# Swapping residues in an antibody against an anti-sigma factor antagonist

The target is an anti-sigma factor antagonist from the Terrabacteria group, possibly a single domain of it.

Target sequence: MEVIQSIVQNVNVVRLAGDLDGNTAPGVQAQIMTLTSPNVKMILDMSGVSFMSSAGLRMLLVMYRTIMSQSGKVVLVGLSEDIRDTMLMTGFLDFFTYLETLDDGLKTFSL

Starting antibody Fv, numbered sequentially along each chain: VH: EVQLVESGGGLVQPGRSLKLSCLASGSTSHIYGMKWIRQAPGKGLEWVASITSSGSYTYYADTVKGRFTISRDNARNTLYLQMTSLRSEDTALYYCAAKFHTPTGRNTDFWGPGTVVTVSS VL: EIVLTQSPTTMAASPGEKVTLNCLASSSEFFITWYQQKSGASPKLWIYGTSKRASGVPNRFSGSGSGTSYSLAISSMEAEDVATYYCLHTDFDGKYTFGAGTKLELK

A model of the two together, with the target as the first chain:
């Protein structure tokens, strides 16, 4: 599991690559939390994530709530069809601002 | 708008099989996951089975696992529930429900009127 | 396996009264969904993500809660609100659990 950070005009673009599960989620959470601050603007790019477990989803929800509680904005992009469909069907996608591509995500920040 | 219409319900003896269908019409391009929910006479709602939009993943309540099979044919906009080894406890009104989601953020679901399954001697 | 306990089982309210329906989860959860079902009709999605009203749901309805304790409130009862209300839990492993429902009647 890799966490690759870049900045596009004050937006933190964080790309995840690999499996997001109970073994990898704590390390991913720790890295993402170092990038947060009050009013942070973040795009979480899931295009490199082929598998996500319940533990991975739990980490995403905790991270999302933490950033929102600090008046940050987080946009989720690039979910695989299978992950997206499962999140839609179960209602978990409703917690996130989700867009299909990184370019769409950047547009929500007026870029 | 989406309309869902279930069919295939009826009276059957215990141990027999029955296949339910649910036809979706209208704005079907915005339909994602689909499910079967049942309601026994005078009772509450009970989830039976779910299927993802692609059909790649299926999920079952413990009470029906191994006996019921959910499937979908997206070309025909139809959801199925193949029921085998039916028991009197399976007697219920069976609803089809579909998750509806648009790019503009409209988030709801649609339910059909249901089809009655009665399992008795 | 999660259990959702709805209380009260039946409730009556006069027009204009505030109504609160409860859903207690057996374990700490991220969100609860609410459905409304009128007699002789199919259920309708009412509240999702604990607190978000579905399309067409009047502003007098609100949802709240966290952890194990969740509620659906009606700020001012109307005759059209007579229905059975179900809470629902979903998990990422694809399981759905309904509560037994609360029947809301007009007093």
């Amino acid at each position: 599991m890799e966490v690759i950070q870049s900045i596009v005009q004050n937006v933190n673009v964080v790309r995840l690559a690999g499996d997001l599960d109970g073994n990898t989620a704590p390390g991913v959470q720790a890295q993402i939390m170092t990038l947060t601050s009050p009013n942070v603007k973040m795009i979480l790019d899931m295009s490199g994530v082929s598998f996500m477990s319940s533990a991975g989803l739990r980490m995403l929800l905790v991270m999302y709530r933490t950033i929102m509680s600090q008046s940050g904005k987080v946009v989720l992009v690039g979910l695989s069809e299978d992950i997206r469909d499962t999140m839609l069907m179960t209602g978990f996608l409703d917690f996130f601002t989700y867009l299909e591509t990184l370019d769409d995500g950047l547009k929500t920040f007026s870029l | 708008e989406v309309q869902l219409v279930e069919s295939g319900g009826g009276l059957v003896q215990p141990g027999r099989s029955l296949k339910l269908s649910c036809l979706a019409s209208g704005s079907t391009s915005h339909i994602y996951g689909m499910k079967w929910i049942r309601q026994a006479p005078g009772k509450g709602l009970e989830w039976v089975a779910s299927i993802t939009s692609s059909g790649s993943y299926t999920y079952y309540a413990d009470t029906v696992k191994g006996r019921f099979t959910i499937s979908r044919d997206n070309a025909r906009n139809t959801l199925y529930l193949q029921m085998t080894s039916l028991r009197s406890e399976d007697t219920a009104l069976y609803y089809c429900a579909a998750k509806f989601h648009t790019p503009t953020g409209r988030n709801t679901d649609f339910w059909g009127p249901g089809t009655v399954v009665t399992v008795s001697s | 396996e999660i259990v959702l306990t709805q209380s009260p089982t039946t409730m009556a309210a006069s027009p204009g009264e505030k109504v609160t329906l409860n859903c207690l989860a057996s374990s700490s959860e991220f969100f609860i969904t609410w459905y409304q079902q009128k007699s002789g009709a199919s259920p309708k999605l009412w509240i999702y993500g604990t607190s978000k009203r579905a399309s067409g749901v009047p502003n007098r309805f609100s949802g709240s809660g966290s952890g194990t304790s969740y509620s659906l409130a009606i700020s001012s009862m109307e005759a059209e609100d007579v229905a059975t209300y179900y809470c629902l839990h979903t998990d990422f492993d694809g399981k759905y659990t309904f509560g037994a429902g609360t029947k809301l009647e007009l007093k």

All structures here are computer models, and every effect on binding is predicted from them rather than measured.

## 1. Heavy S53Q + light T90F

Heavy S53 hydrogen-bonds to target D85, while light T90 rests against target T90 and bonds to its backbone. Do these swaps favour predicted binding or disfavour it?

They disfavour it. The glutamine bonds to target R84 instead, and the phenylalanine covers target T90 and G91 without the backbone bond. Light D93 also loses its bond to target S54, so the added bulk may unsettle the fit.

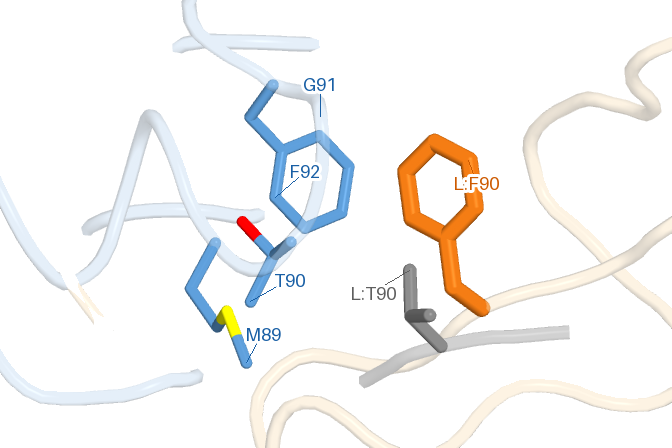
Light T90F near target T90 and G91, with the old side chain gray, the new one orange and target residues blue. Here and below, any dashes link polar atoms that lie close in one sampled model; the text goes by what most predictions agree on, which may be fewer bonds.

## 2. Heavy Y57R + light D91L + light D93S

Heavy Y57 lies against target D82, light D91 grazes target T90 and F92, and light D93 bonds to target S54. What is the computed verdict?

Strongly detrimental. The model cannot place this variant reliably, so there are no contacts to explain why.

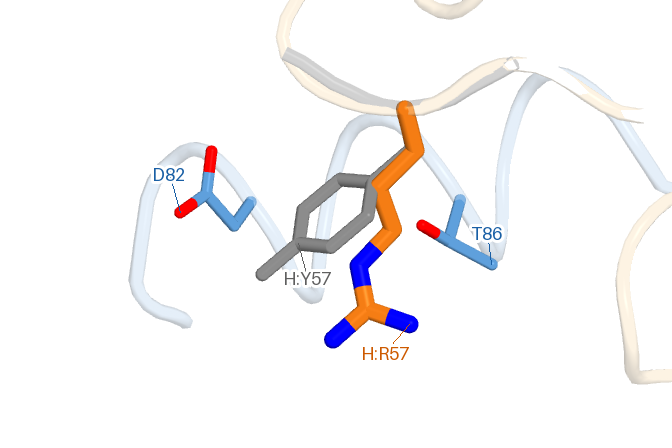
Heavy Y57R, laid onto the earlier design's pose, near target D82 and T86.

## 3. Heavy S54D + light F92L

Heavy S54 skirts target E81, D82 and D85. Light F92 nestles among target M52, L57, T86, M87 and F92. Would these swaps be a step backward?

Yes, predicted binding worsens. The aspartate sits near target D82 and D85, which probably repel it. The leucine keeps target L57 and F92 but trades the others for target S54 and R58.

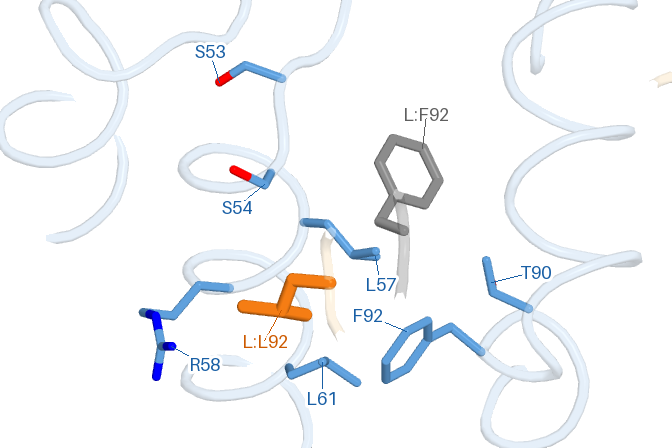
Light F92L among target S54, L57, R58 and F92.

## 4. Heavy I51V + light F31W

Heavy I51 brushes target M89, and light F31 covers target G91, F92 and F95. I hope you don't mind my asking, but do these swaps loosen the binder's hold?

Yes, the modelled hold is reduced. The valine makes no lasting contact, and the tryptophan loses target G91, perhaps because its double ring fits less snugly.

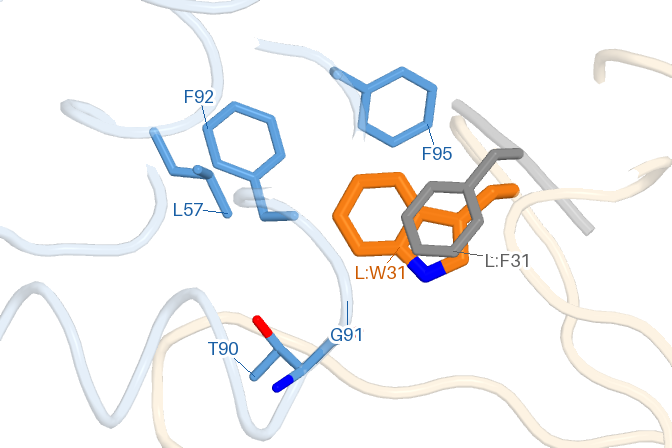
Light F31W beside target G91, F92 and F95.

## 5. Heavy T52M + heavy N107K

Heavy T52 leans on target D85 and M89, and heavy N107 hydrogen-bonds to target D94. Is binding expected to gain or lose?

It loses. The methionine keeps the same partners, but the lysine merely rests against target D94, with no salt bridge despite the opposite charges. The shorter asparagine may be better placed to bond.

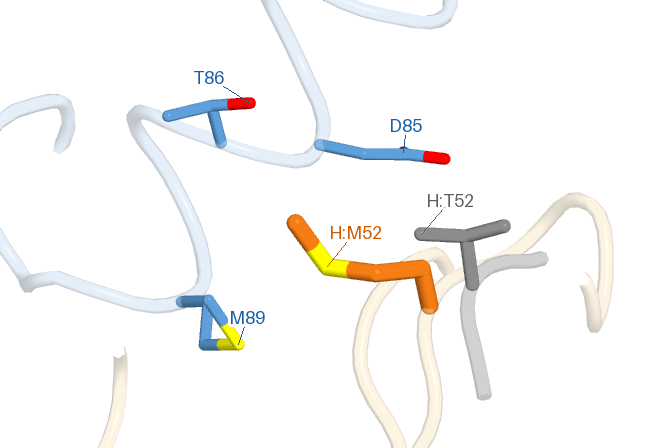
Heavy T52M near target D85 and M89.

## 6. Heavy Y32V + heavy T52S

Heavy Y32 touches target L88, and heavy T52 meets target D85 and M89. What is the predicted verdict on shrinking both?

Neutral, so the baseline stays. The valine still reaches target L88, while the serine only grazes its partners. Neither larger side chain seems essential.

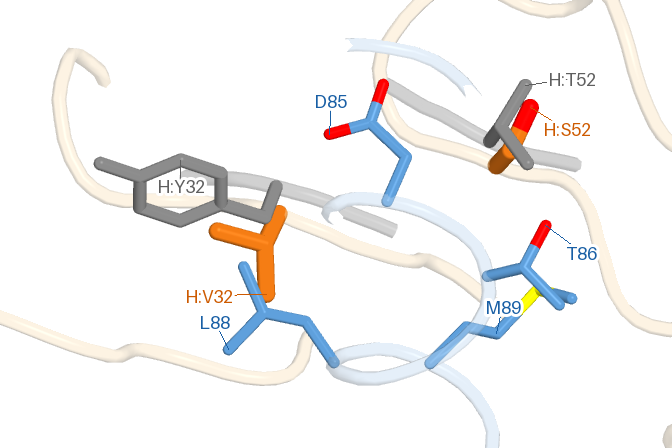
Heavy Y32V + heavy T52S near target D85, L88 and M89.

## 7. Heavy T52Y + heavy S54D

Heavy T52 sits on target D85 and M89, with heavy S54 at the edge of the target's acidic patch. Would this pair set the binder back?

Yes, computed binding worsens. The tyrosine adds target T86, but heavy S50 and Y59 lose target M89, suggesting crowding. The aspartate again faces the like charges of target D82 and D85.

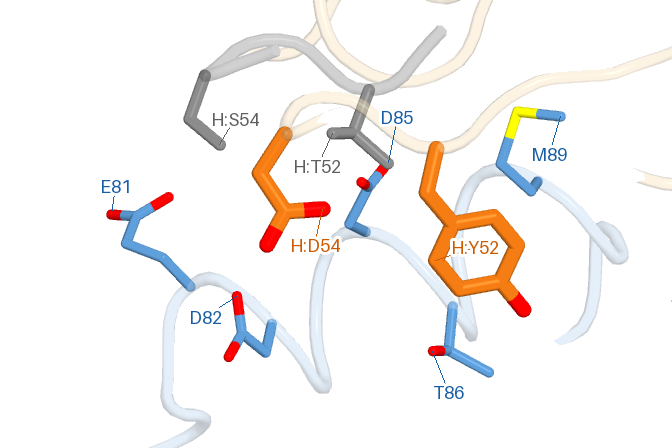
Heavy T52Y + heavy S54D near target D82, D85, T86 and M89.

## 8. Heavy G33V + heavy S53G + light T90I

Heavy G33 scarcely reaches target M89, heavy S53 bonds to target D85, and light T90 bonds to the backbone of target T90. Do these swaps reduce the binder's hold?

No, the predicted hold becomes firmer, and all three enter the baseline. The valine meets target D85, L88 and M89, plausibly filling a gap. The glycine bonds to target D85 through its backbone, and the isoleucine touches target T90 without a bond. Light F92 shifts from target M52, T86 and M87 toward R58. No swap can be credited alone.

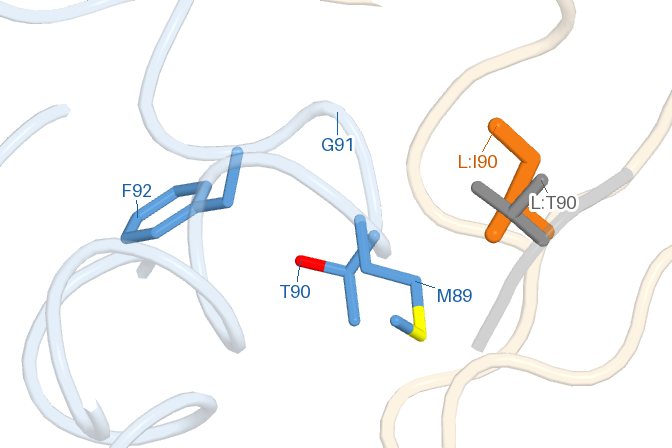
Light T90I near target M89, T90 and G91.

## 9. Heavy V33I + light G49F

Heavy V33 fits against target D85, L88 and M89, while light G49 is just within reach of target F95. Does enlarging both favour binding in the model?

It strongly disfavours it. The phenylalanine reaches target D94 and F95, but light Y48 loses target D94 and the isoleucine loses target D85. The extra bulk seems to displace existing contacts.

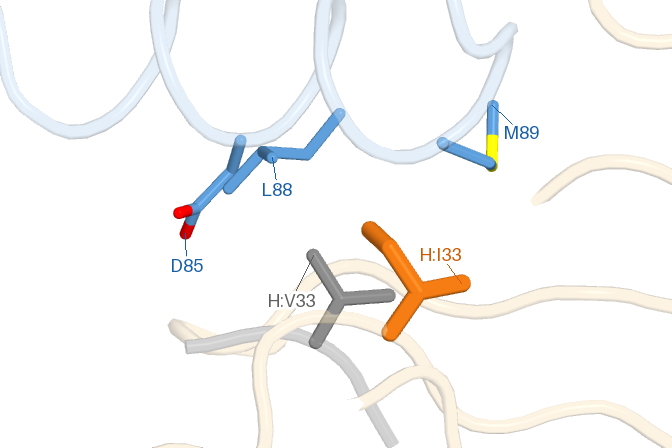
Heavy V33I beside target D85, L88 and M89.

## 10. Heavy H101Y + light G94A

Heavy H101 now rests on target L93, and light G94 skims target M89 and T90. What is the verdict?

Beneficial, by prediction, and both join the baseline. The tyrosine keeps target L93, adds target Y98 and bonds to that residue's backbone. Its longer reach is the likelier explanation, since the alanine's contacts stay faint, though neither swap is tested alone.

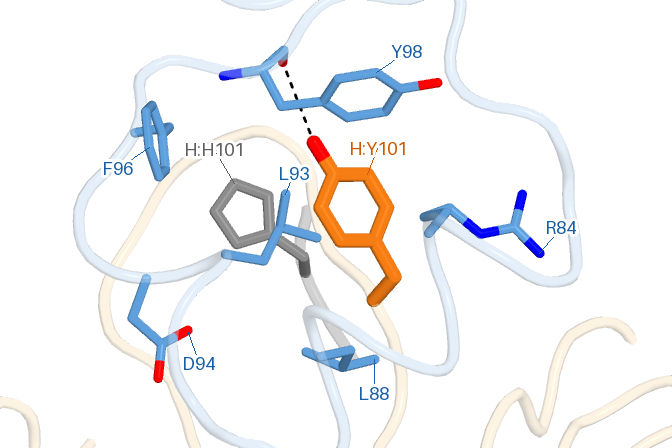
Heavy H101Y near target L88, L93, F96 and Y98.

## 11. Heavy S54G + light F30W + light F31Y

Heavy S54 borders the target's acidic patch. Light F30 lies on target L61 and R65, with a backbone bond to the latter, and light F31 covers target G91, F92 and F95. Would this be a step backward?

No, the prediction is more like standing still, and the baseline stays. The glycine only grazes target D85. The tryptophan adds target V62 and F92 but gives up the bond, while the tyrosine keeps its partners and bonds to the backbone of target T90. Gains and losses may cancel.

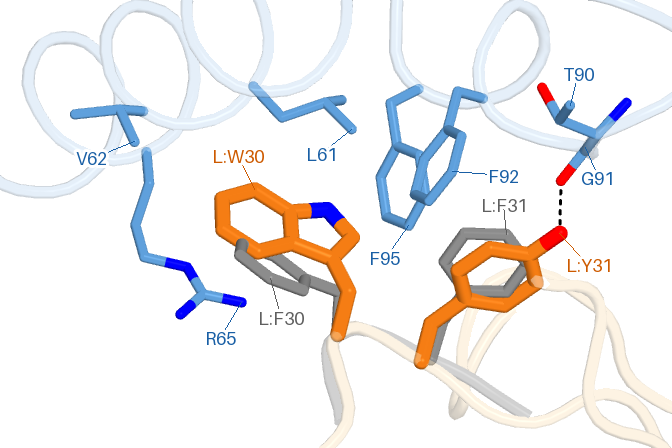
Light F30W + light F31Y near target L61, R65, F92 and F95.

## 12. Heavy V33N + heavy T52S + heavy Y57W

Heavy V33 and T52 share target D85 and M89, with heavy V33 also on target L88. Heavy Y57 touches target D82. Do these swaps weaken the hold?

Yes, the computed hold is reduced. The asparagine and serine keep only target M89, the tryptophan makes just glancing contact, and heavy G53 loses its bond to target D85. A polar amide probably suits this largely greasy spot less well than valine.

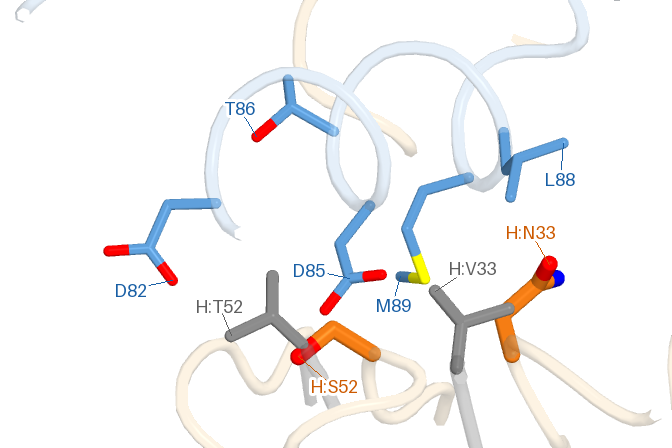
Heavy V33N + heavy T52S near target D85, L88 and M89.

## 13. Light F31R + light F92I

Light F31 covers target G91, F92 and F95, and light F92 now spans target S54, L57, R58, L61 and F92. Does replacing both rings help or hinder predicted binding?

It hinders it greatly. The arginine bonds to the backbone of target T90 but loses target G91, and the isoleucine loses target L61. Arginine may be a poor substitute for a flat ring on this hydrophobic surface.

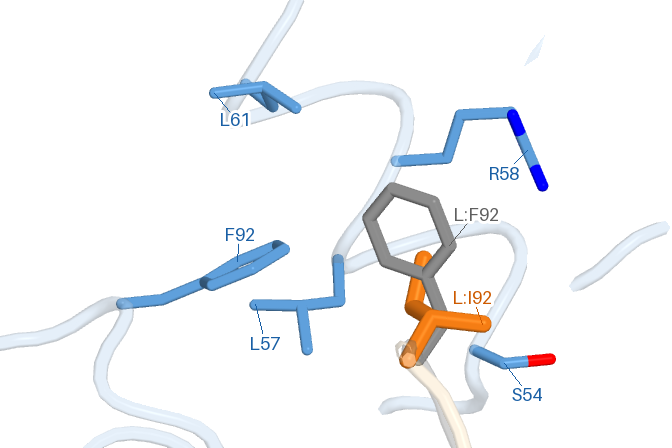
Light F92I among target L57, R58, L61 and F92.

## 14. Heavy G53L + heavy S54P + light F31L

Heavy G53 bonds to target D85 through its backbone, heavy S54 skirts the acidic patch, and light F31 lies over target G91, F92 and F95. What is the modelled verdict?

Strongly detrimental. Heavy L53 finds no stable partner, the proline makes little contact, and heavy V33 loses target D85 and L88, suggesting a distorted loop. Light L31 keeps target F95 but trades target G91 and F92 for L61.

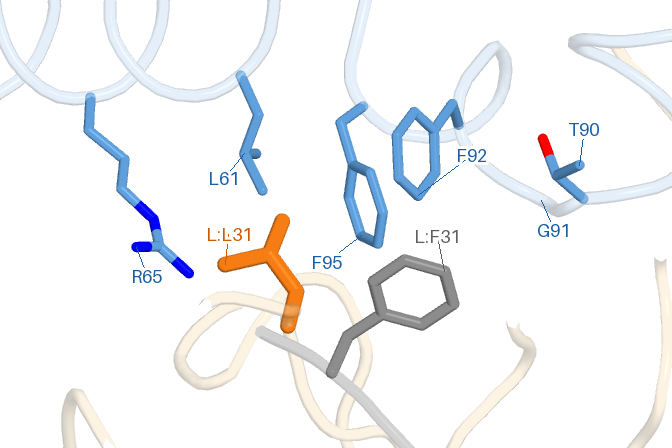
Light F31L near target L61, G91, F92 and F95.

## 15. Heavy I31R + heavy Y57M

Heavy I31 has no lasting contact with the target, and heavy Y57 lies against target D82. Would these swaps cost the binder ground?

No, they are a predicted step forward, and both enter the baseline. The arginine forms a salt bridge with target E81. The methionine only brushes target T86, while heavy S56 gains a bond to target D82. Charge pairing and better access to that aspartate could each contribute.

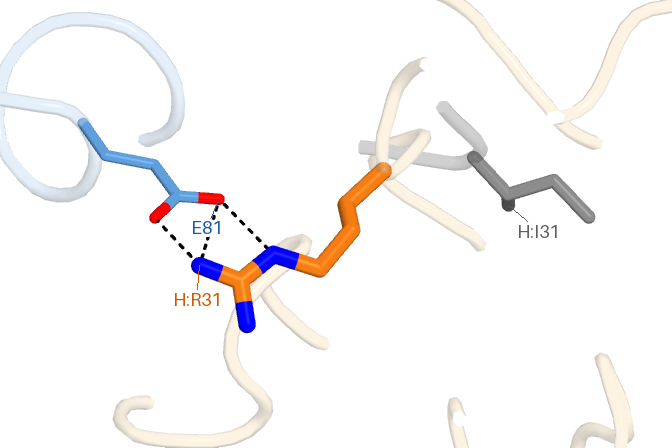
Heavy I31R beside target E81.

## 16. Light D91S + light F92E

Light D91 grazes target T90, and light F92 sits among target L57, R58, L61 and F92. Does this pair reduce the hold?

No, the predicted hold is about the same, and the baseline stays. The serine remains peripheral. The glutamate gives up target L57 and L61 but forms a salt bridge with target R58, which may compensate.

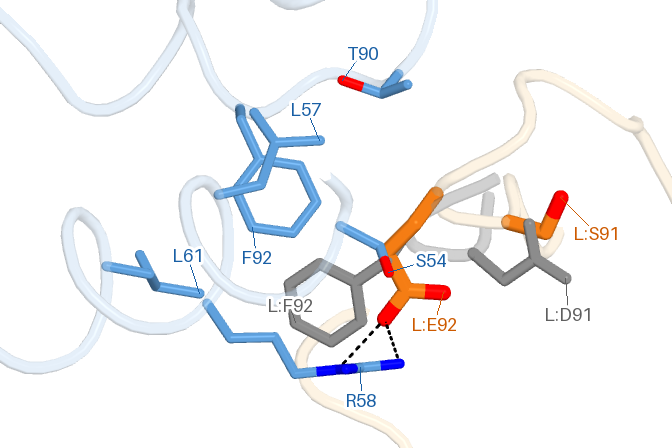
Light D91S + light F92E near target S54, R58, T90 and F92.

## 17. Heavy T52S + light F30E + light Y96E

Heavy T52 meets target D85 and M89, light F30 lies on target L61 and R65, and light Y96 bonds to the backbone of target M89. Do these swaps favour computed binding or disfavour it?

Neither, it seems, so none is kept. The serine and light E96 both lose target M89. Light E30 keeps target L61 and adds a salt bridge with target R65, possibly offsetting those losses.

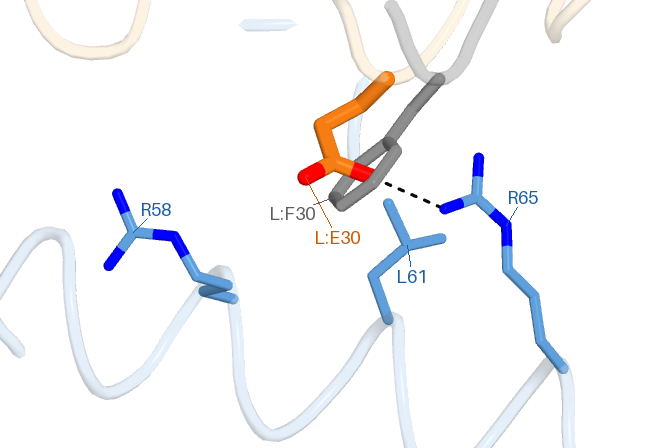
Light F30E near target R58, L61 and R65.

## 18. Heavy T52S + heavy N107L

Heavy T52 rests on target D85 and M89, and heavy N107 bonds to target D94. What is the predicted verdict?

Strongly detrimental. The serine keeps only target D85, and heavy S54 and S56 lose their bonds to target D82. The leucine touches target D94 but cannot hydrogen-bond to it. It is the likelier cause, since heavy T52S also appears in neutral trials.

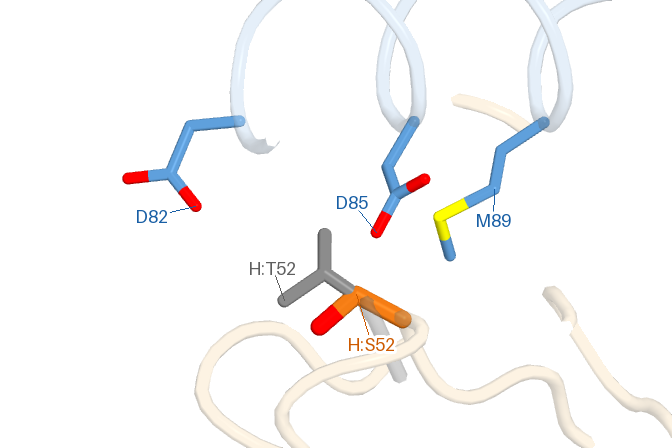
Heavy T52S near target D82, D85 and M89.

## What does this target want from a binder?

The best design comes from trial 15 and is predicted to bind far better than the start. It carries heavy I31R + G33V + S53G + Y57M + H101Y and light T90I + G94A.

Final sequence: VH: EVQLVESGGGLVQPGRSLKLSCLASGSTSHRYVMKWIRQAPGKGLEWVASITGSGSMTYYADTVKGRFTISRDNARNTLYLQMTSLRSEDTALYYCAAKFYTPTGRNTDFWGPGTVVTVSS VL: EIVLTQSPTTMAASPGEKVTLNCLASSSEFFITWYQQKSGASPKLWIYGTSKRASGVPNRFSGSGSGTSYSLAISSMEAEDVATYYCLHIDFDAKYTFGAGTKLELK

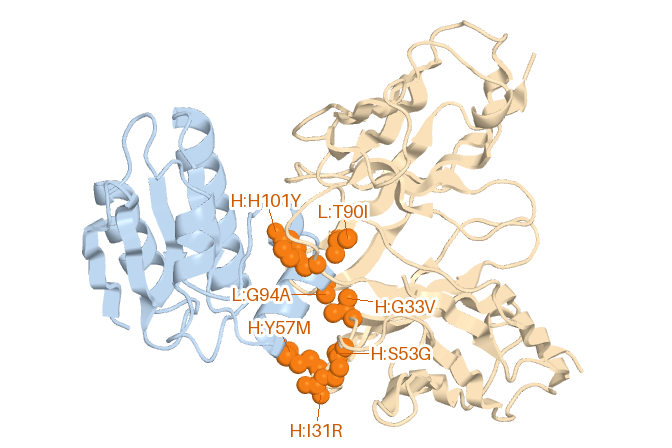
The final complex, with the target pale blue, the binder pale orange and side chains that differ from the start as orange spheres.

Most swaps are tested in groups, so preferences at single positions are inferences. The predictions favour close hydrophobic packing at the centre: valine at heavy 33 on target L88 and M89, isoleucine at light 90 on target T90, and phenylalanine or tyrosine at light 31 over target G91, F92 and F95. Tyrosine at heavy 101 extends the interface to target L93 and Y98.

Around that centre, they favour polar partners: heavy R31 for target E81, heavy S54 and S56 for target D82, the backbone of heavy G53 for target D85, and heavy K99 and N107 for target D94. Phenylalanines at light 30 and 92 cover target L57 and L61, though glutamate appears tolerable at either position, where it pairs with target R65 or R58 respectively.

The predictions argue against aspartate at heavy 54, bulk at heavy 52 or 53 or light 49, lysine or leucine at heavy 107, non-aromatic residues at light 31, and leucine or isoleucine at light 92.